Biochemist: The target is a PEGA domain-containing protein from Streptosporangiaceae: MPSLTIALEEGFSGEQVRILLDGEVVFDQADVRTRMQLGMARMLTVEVSPGTHRIQVQVTPQGEPVEMEIDPATAPVVRVSRDVGGLSISASDAPPRYL

The starting minibinder is: MSEEEEKRYRMAIRLIFWSMLREIVKEKGYDLNNPKDREKIKKDIRKVLKFIQKEFPLPGEDPNYEPDEDLLEDVIEILKLAN

Computed backbone of the complex, before any changes:
């Protein structure tokens, strides 16, 4: 089974974050905070079936959710960050640049 | 310090943090799927973070921050991506 890596990276300052994968909650935690020395807040790895999956990321108390379709065969690494404009989400085959 | 200089400083700190851990894993020969080795690297992660927080302070960050188990597990999973 292919793996999908979902990294919560920049800009989190104690928010609650919920991540849905194909409509199922796979992450739901409060107090998500970016550790500046690490360049990350949280990271999870999920084993998924081959093919396209839909990821949605929600932040509480406010902010528009983001979502995208992801094929782990071509883009197994999803990065999520937050700035004044809201959440951003991208996917690639590249490992985090600090590695 | 300008905003751009601070960003470069943060990036340098991150590279140092991850480089130190990658070198420890390589030198110790840790198997990151082995539970005993995972416990050993968790201790090393705490030591490296403590060193980094002391030697490269960041304004607005708690220099005495102690990582919880969830963060330690996340760091290990990232280290597995490097190997």
């Amino acid at each position: 089974m292919p793996s999908l890596t979902i990294a919560l990276e920049e800009g989190f300052s104690g928010e609650q974050v919920r991540i849905l994968l194909d409509g199922e909650v796979v992450f739901d935690q409060a107090d998500v905070r970016t550790r500046m020395q690490l360049g990350m807040a949280r990271m999870l790895t999920v084993e998924v079936s081959p093919g396209t999956h839909r990821i949605q990321v929600q932040v509480t108390p406010q902010g528009e959710p983001v979502e995208m379709e992801i094929d782990p065969a071509t883009a197994p690494v999803v990065r999520v960050s937050r700035d004044v404009g809201g959440l951003s989400i991208s996917a690639s085959d590249a490992p985090p640049r600090y590695l | 310090m300008s905003e751009e200089e601070e960003k470069r400083y943060r990036m340098a700190i991150r590279l140092i943090f991850w480089s130190m851990l990658r070198e420890i894993v390589k030198e110790k020969g840790y198997d990151l799927n082995n539970p005993k080795d995972r416990e050993k690297i968790k201790k090393d992660i705490r030591k490296v973070l403590k060193f980094i927080q002391k030697e490269f302070p960041l304004p607005g960050e708690d220099p005495n921050y102690e990582p919880d188990e969830d963060l330690l597990e996340d760091v290990i999973e990232i280290l597995k991506l490097a190997n």

All structures and binding effects discussed here are computed predictions, not laboratory measurements.

Is the first trial's binder mutation, D62E, predicted to strengthen or weaken binding?

Structural biologist: Neither; predicted binding stays about the same. Neither acidic side chain makes lasting contact from this loop position, although binder Y65 loses its hydrogen bond to target R35. The starting design remains the template, the best design so far, on which each trial builds.

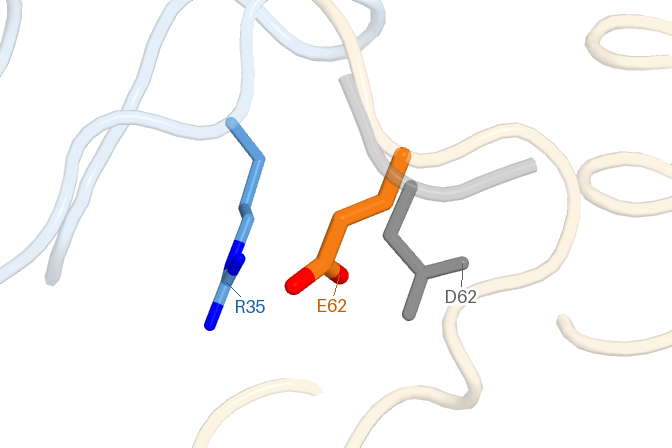
D62E near target R35, with the old side chain gray, the new one orange and target residues blue. In every panel, a dashed line is a polar contact in that particular model; the description keeps to bonds found in a majority of the models.

Biochemist: Would the binder bind better or worse after I13K?

Structural biologist: Worse, according to the prediction. In helix 1, isoleucine rests against target Q37, whereas lysine finds no stable partner. The binder shifts, and its I52 and L58 also leave Q37. A flexible, charged side chain seems poorly suited to this packing role.

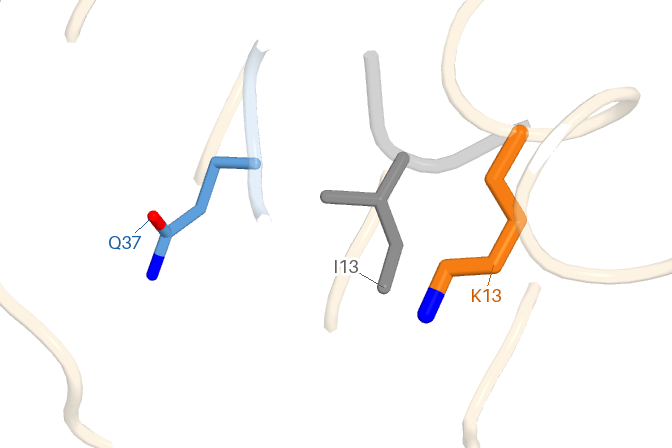
I13K beside target Q37.

Biochemist: With P59L and I78V, would it lose grip on the target?

Structural biologist: No, its predicted grip tightens greatly, and this becomes the template. In the loop, L59 grazes target M36, where proline had no lasting contact. In helix 3, V78 keeps isoleucine's hydrophobic partners, target M40, M43 and L99. Binder E61 gains a salt bridge to target R35 and a hydrogen bond to the M36 backbone. Removing proline may let the loop settle, but neither mutation is tested alone.

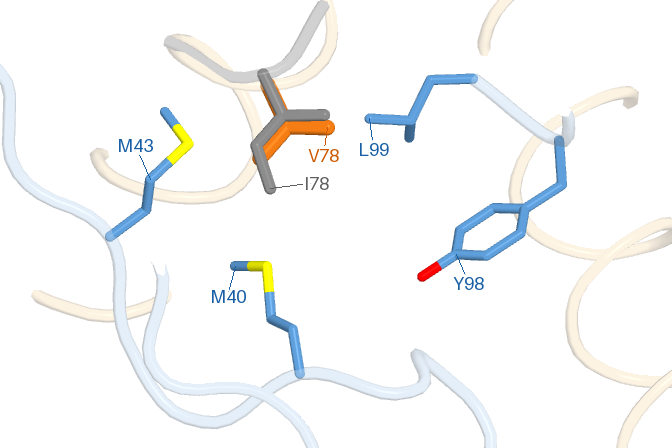
I78V among target M40, M43, Y98 and L99.

Biochemist: Rank L15M against the template: which binds more strongly?

Structural biologist: Neither; they look equivalent in the prediction, so leucine stays. It leans from helix 1 onto target Y98, while methionine has no settled contact, suggesting that this packing is dispensable here.

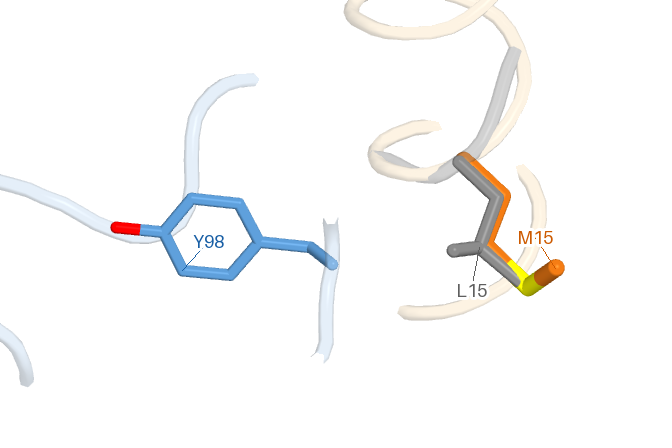
L15M beside target Y98.

Biochemist: Is R14K predicted to strengthen or weaken binding?

Structural biologist: It is predicted to strengthen it, and joins the template. Both helix 1 side chains form a salt bridge with target E10 and touch L38 and G39. Lysine gives up target Q37 and a hydrogen bond to the M36 backbone, but reaches Y98. Its slimmer tip may fit better while preserving the charge.

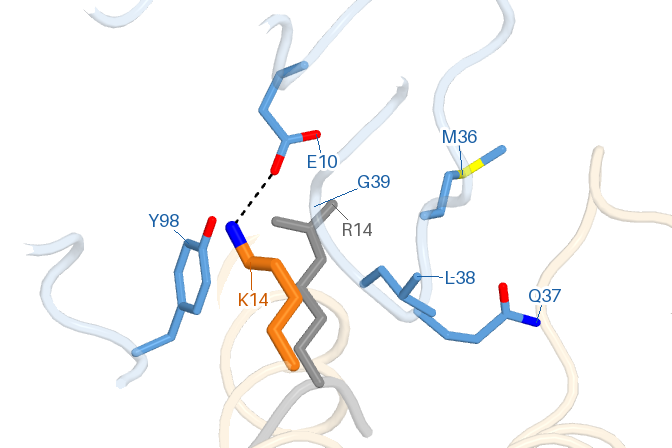
R14K with target E10, M36 to G39, and Y98.

Biochemist: Would binding be better or worse after K14R with E61D?

Structural biologist: Worse, as modelled. Arginine keeps the bridge to target E10 but loses Y98. The shorter loop aspartate only hydrogen-bonds to target Q37, giving up glutamate's links to R35 and the M36 backbone. The previous trial already favors lysine, so aspartate's share is unclear.

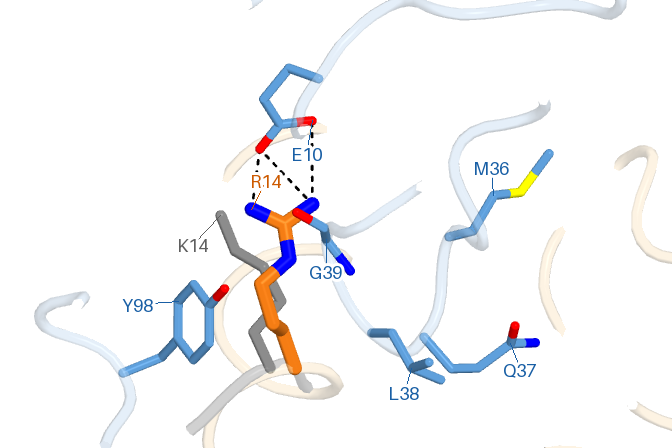
K14R with target E10, M36 to G39, and Y98.

Biochemist: If the R10A variant were made, would it lose grip?

Structural biologist: No, its expected grip stays about the same, and the template keeps arginine. Either residue only brushes target M36 from helix 1, so the long, charged side chain apparently adds little here.

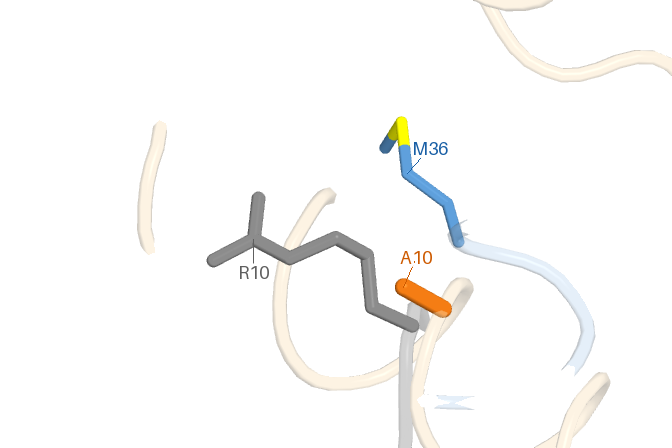
R10A beside target M36.

Biochemist: Rank L71E with L81M against the template.

Structural biologist: The variant is predicted to bind more strongly, and both helix 3 mutations carry forward. L81 only skims the target, while M81 nestles against target V77, P95 and P96, a nonpolar patch that may suit flexible methionine. Position 71 trades packing on target L38 for a faint contact with the oppositely charged R42. Binder Y9 and I13 also settle onto target M36. Either mutation could be responsible.

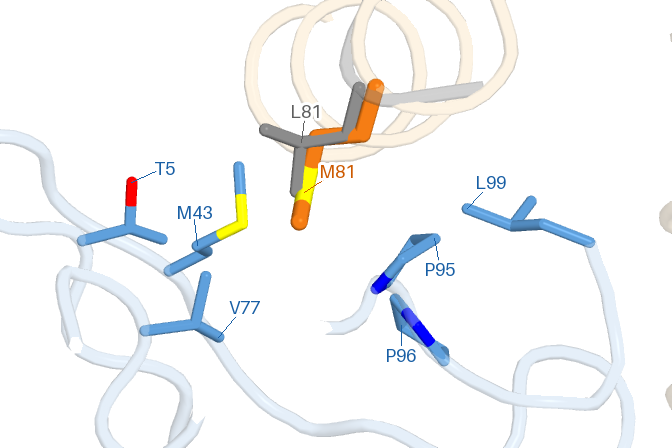
L81M with target V77, P95, P96 and nearby residues.

Biochemist: Should L15P strengthen or weaken binding?

Structural biologist: It is predicted to weaken it greatly. Binder positions 14 and 15 both lose target Y98, and binder Y9 and I13 leave target M36. Since methionine at 15 gives up Y98 harmlessly, the likelier cause is proline disturbing helix 1.

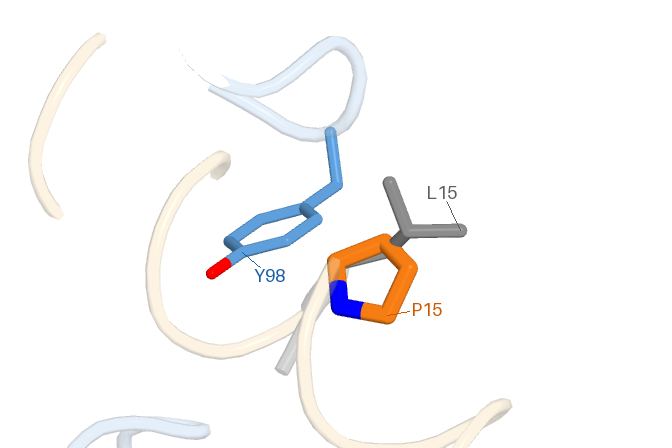
L15P beside target Y98.

Biochemist: Would it bind better or worse after L15V and E71R?

Structural biologist: Worse, the prediction says. Valine still touches target Y98, but R71 presses against target R42, which glutamate only grazed. Repulsion between the positive charges is plausible, though valine's lower helix preference could also matter.

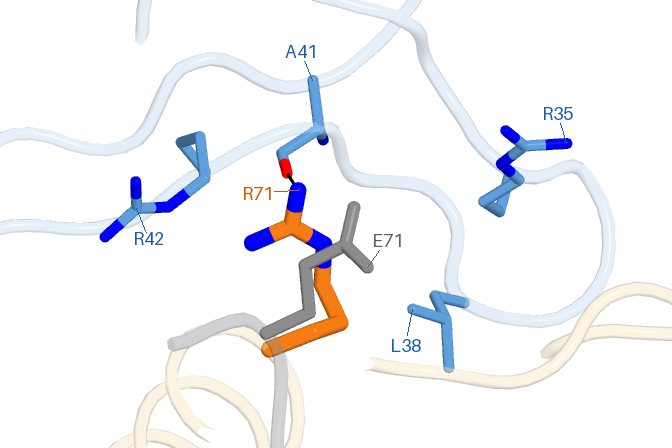
E71R with target R35, L38, A41 and R42.

Biochemist: Would R10L with D74S loosen its grip?

Structural biologist: Yes, the predicted grip loosens sharply. L10 still contacts target M36. In helix 3, serine keeps the hydrogen bond to the target's M43 backbone but cannot replace aspartate's salt bridge to R42. Binder K14 also loses its bridge to target E10. Lost charge pairing may explain this, though the mutations aren't separated.

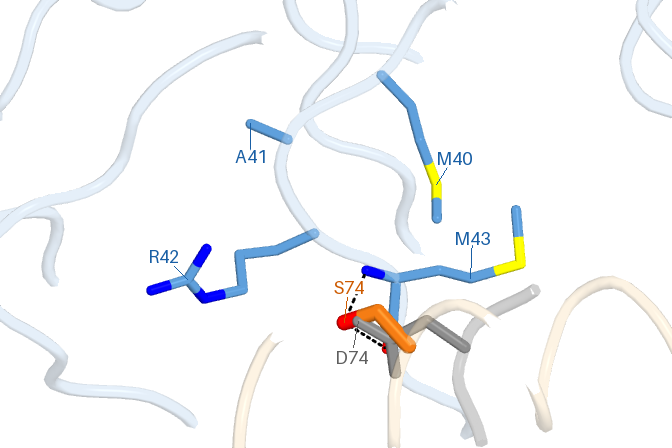
D74S with target M40 to M43.

Biochemist: Which binds more strongly, R22Y with L58V or the template?

Structural biologist: The template, by prediction. In helix 1, R22 hydrogen-bonds to the backbone of target Y98 and L99; tyrosine retains only the packing on L99. In the loop, the smaller valine keeps target M36 but loses Q37. Either loss could matter.

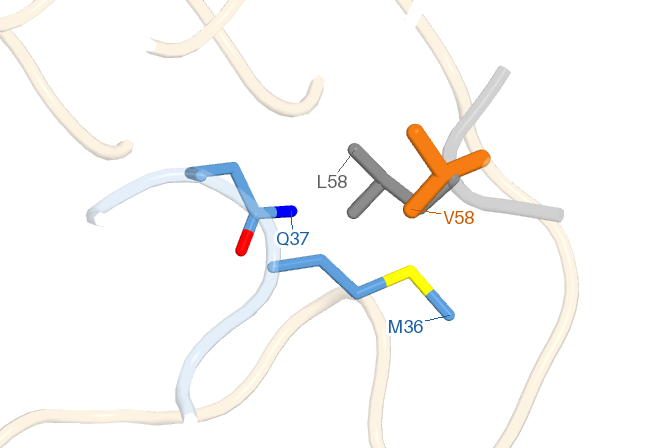
L58V beside target M36 and Q37.

Biochemist: Is L58I predicted to strengthen or weaken binding?

Structural biologist: Predicted binding weakens greatly. Both isomers touch target M36 and Q37, so their own contacts don't explain it. Elsewhere, binder Y9 and I13 lose M36 and binder F17 loses Q37, hinting that branching closer to the backbone disturbs the surrounding fit.

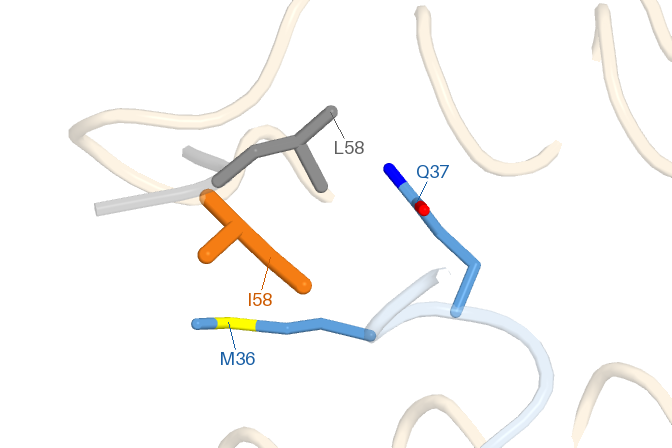
L58I beside target M36 and Q37.

Biochemist: Would binding be better or worse after I13T and Q53H?

Structural biologist: Far worse, as computed. The smaller, more polar threonine loses isoleucine's contact with target M36. In helix 2, glutamine lies against target Q37 and hydrogen-bonds to it, whereas histidine hardly reaches it. Both changes may undermine the hold on this target loop.

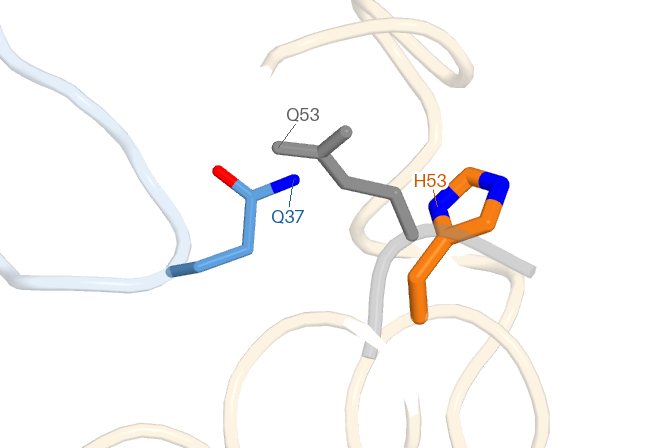
Q53H beside target Q37.

Biochemist: Would a variant with R10K and L49F lose grip?

Structural biologist: Yes, a large loss is predicted. Position 10 still touches target M36, and position 49, in helix 2, still touches target Q37. However, binder Q53 loses its hydrogen bond to Q37, and binder Y9 and I13 leave M36. The bulky ring might crowd this region, but its effect isn't isolated.

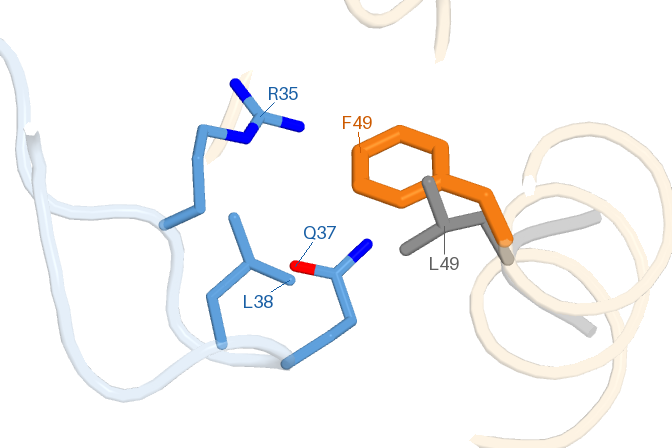
L49F with target R35, Q37 and L38.

Biochemist: How does K14R alone rank against the template?

Structural biologist: The template is predicted to bind more strongly. Arginine keeps target E10, G39 and Y98, and adds L38 and a hydrogen bond to the M36 backbone. Yet binder I13, F17 and M81 lose target M36, Q37 and V77, respectively. Accommodating the broader tip seems to cost packing elsewhere.

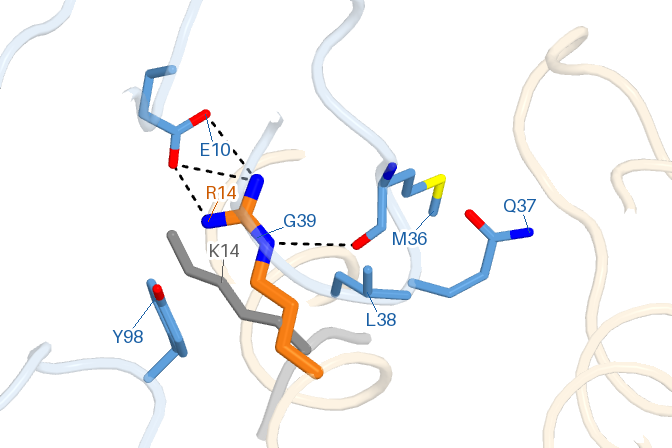
K14R among target E10, M36 to G39, and Y98.

Biochemist: Should L58A with E61D strengthen or weaken binding?

Structural biologist: The pair is predicted to weaken it. Alanine retains target M36 but not Q37. Aspartate exchanges glutamate's packing and backbone hydrogen bond at M36 for a salt bridge with target R33. With both side chains shortened, the binder loop probably encloses M36 and Q37 less well.

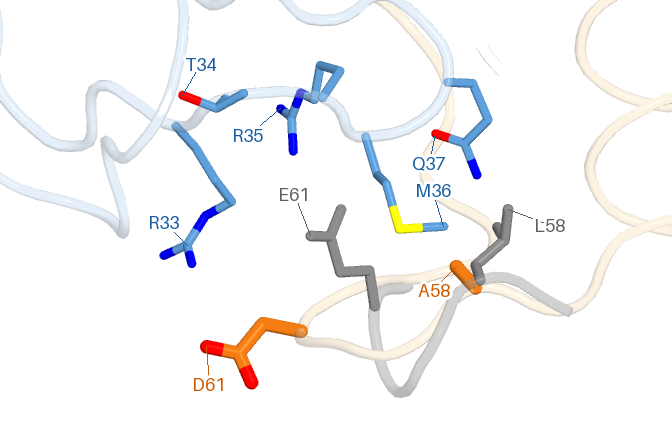
E61D and L58A with target R33 to Q37.

Biochemist: Would it bind better or worse after I13V?

Structural biologist: Much worse, in the prediction. Valine touches target Q37 instead of M36, while binder Y9 loses M36, binder F17 loses Q37, and binder Q53 loses its hydrogen bond. Being hydrophobic is apparently insufficient here; isoleucine's extra carbon seems to support the neighboring contacts.

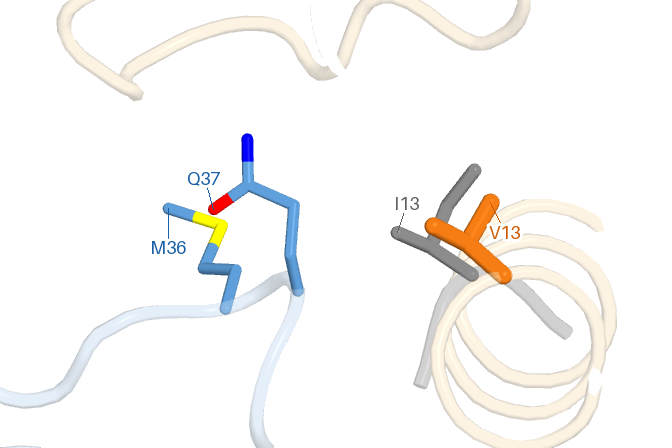
I13V beside target M36 and Q37.

Biochemist: Would I13E with Y65M cost it grip?

Structural biologist: Yes, its modelled grip loosens greatly. Position 13 again moves from target M36 to Q37, with the same neighboring losses. In the loop, tyrosine's packing on target R35 gives way to a hydrogen bond from methionine's backbone. A charge beside nonpolar M36 is probably unfavorable, though Y65M may contribute.

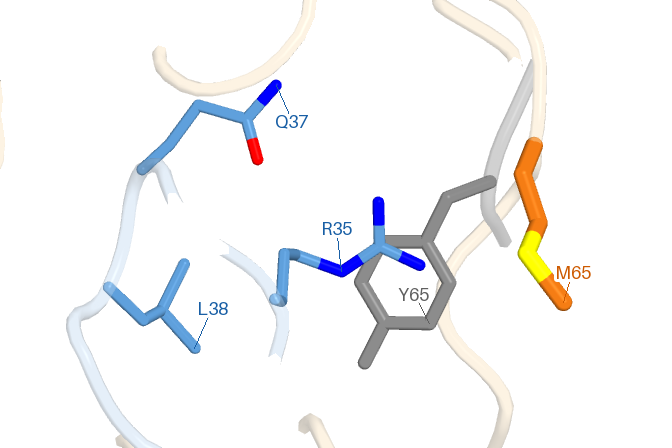
Y65M with target R35, Q37 and L38.

Biochemist: Which design is best overall?

Structural biologist: The one carrying R14K, P59L, L71E, I78V and L81M. It is predicted to bind far better than the start, with a confidently modelled interface: MSEEEEKRYRMAIKLIFWSMLREIVKEKGYDLNNPKDREKIKKDIRKVLKFIQKEFPLLGEDPNYEPDEDELEDVIEVLKMAN

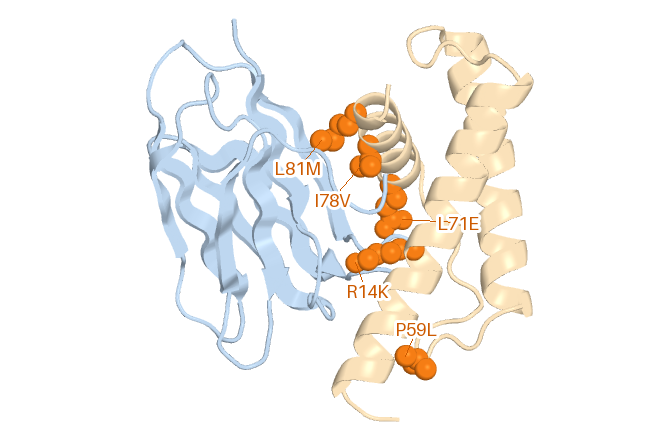
The final complex, with the target pale blue, the binder pale orange and side chains that differ from the start as orange spheres.

Biochemist: What does this target want from a binder?

Structural biologist: The predictions favor closely fitted packing around target M36, Q37 and L38. On the binder, that means isoleucine at 13 and leucine at 58, supported by Y9, F17 and L49, with hydrogen bonds from W18, Q53 and E61.

They also favor lysine at binder position 14 facing target E10 and, less certainly, aspartate at 74 facing target R42. Binder R22 supplies hydrogen bonds to the backbone of target Y98 and L99. Hydrophobic side chains complete the interface: binder V78 against target M40, M43 and L99, and binder M81 against target V77, P95 and P96.

Binder positions 10, 15 and 62 tolerate some change. The predictions argue against proline within helix 1, arginine at 14, probably a positive charge facing target R42, and even conservative replacements of binder I13 or L58.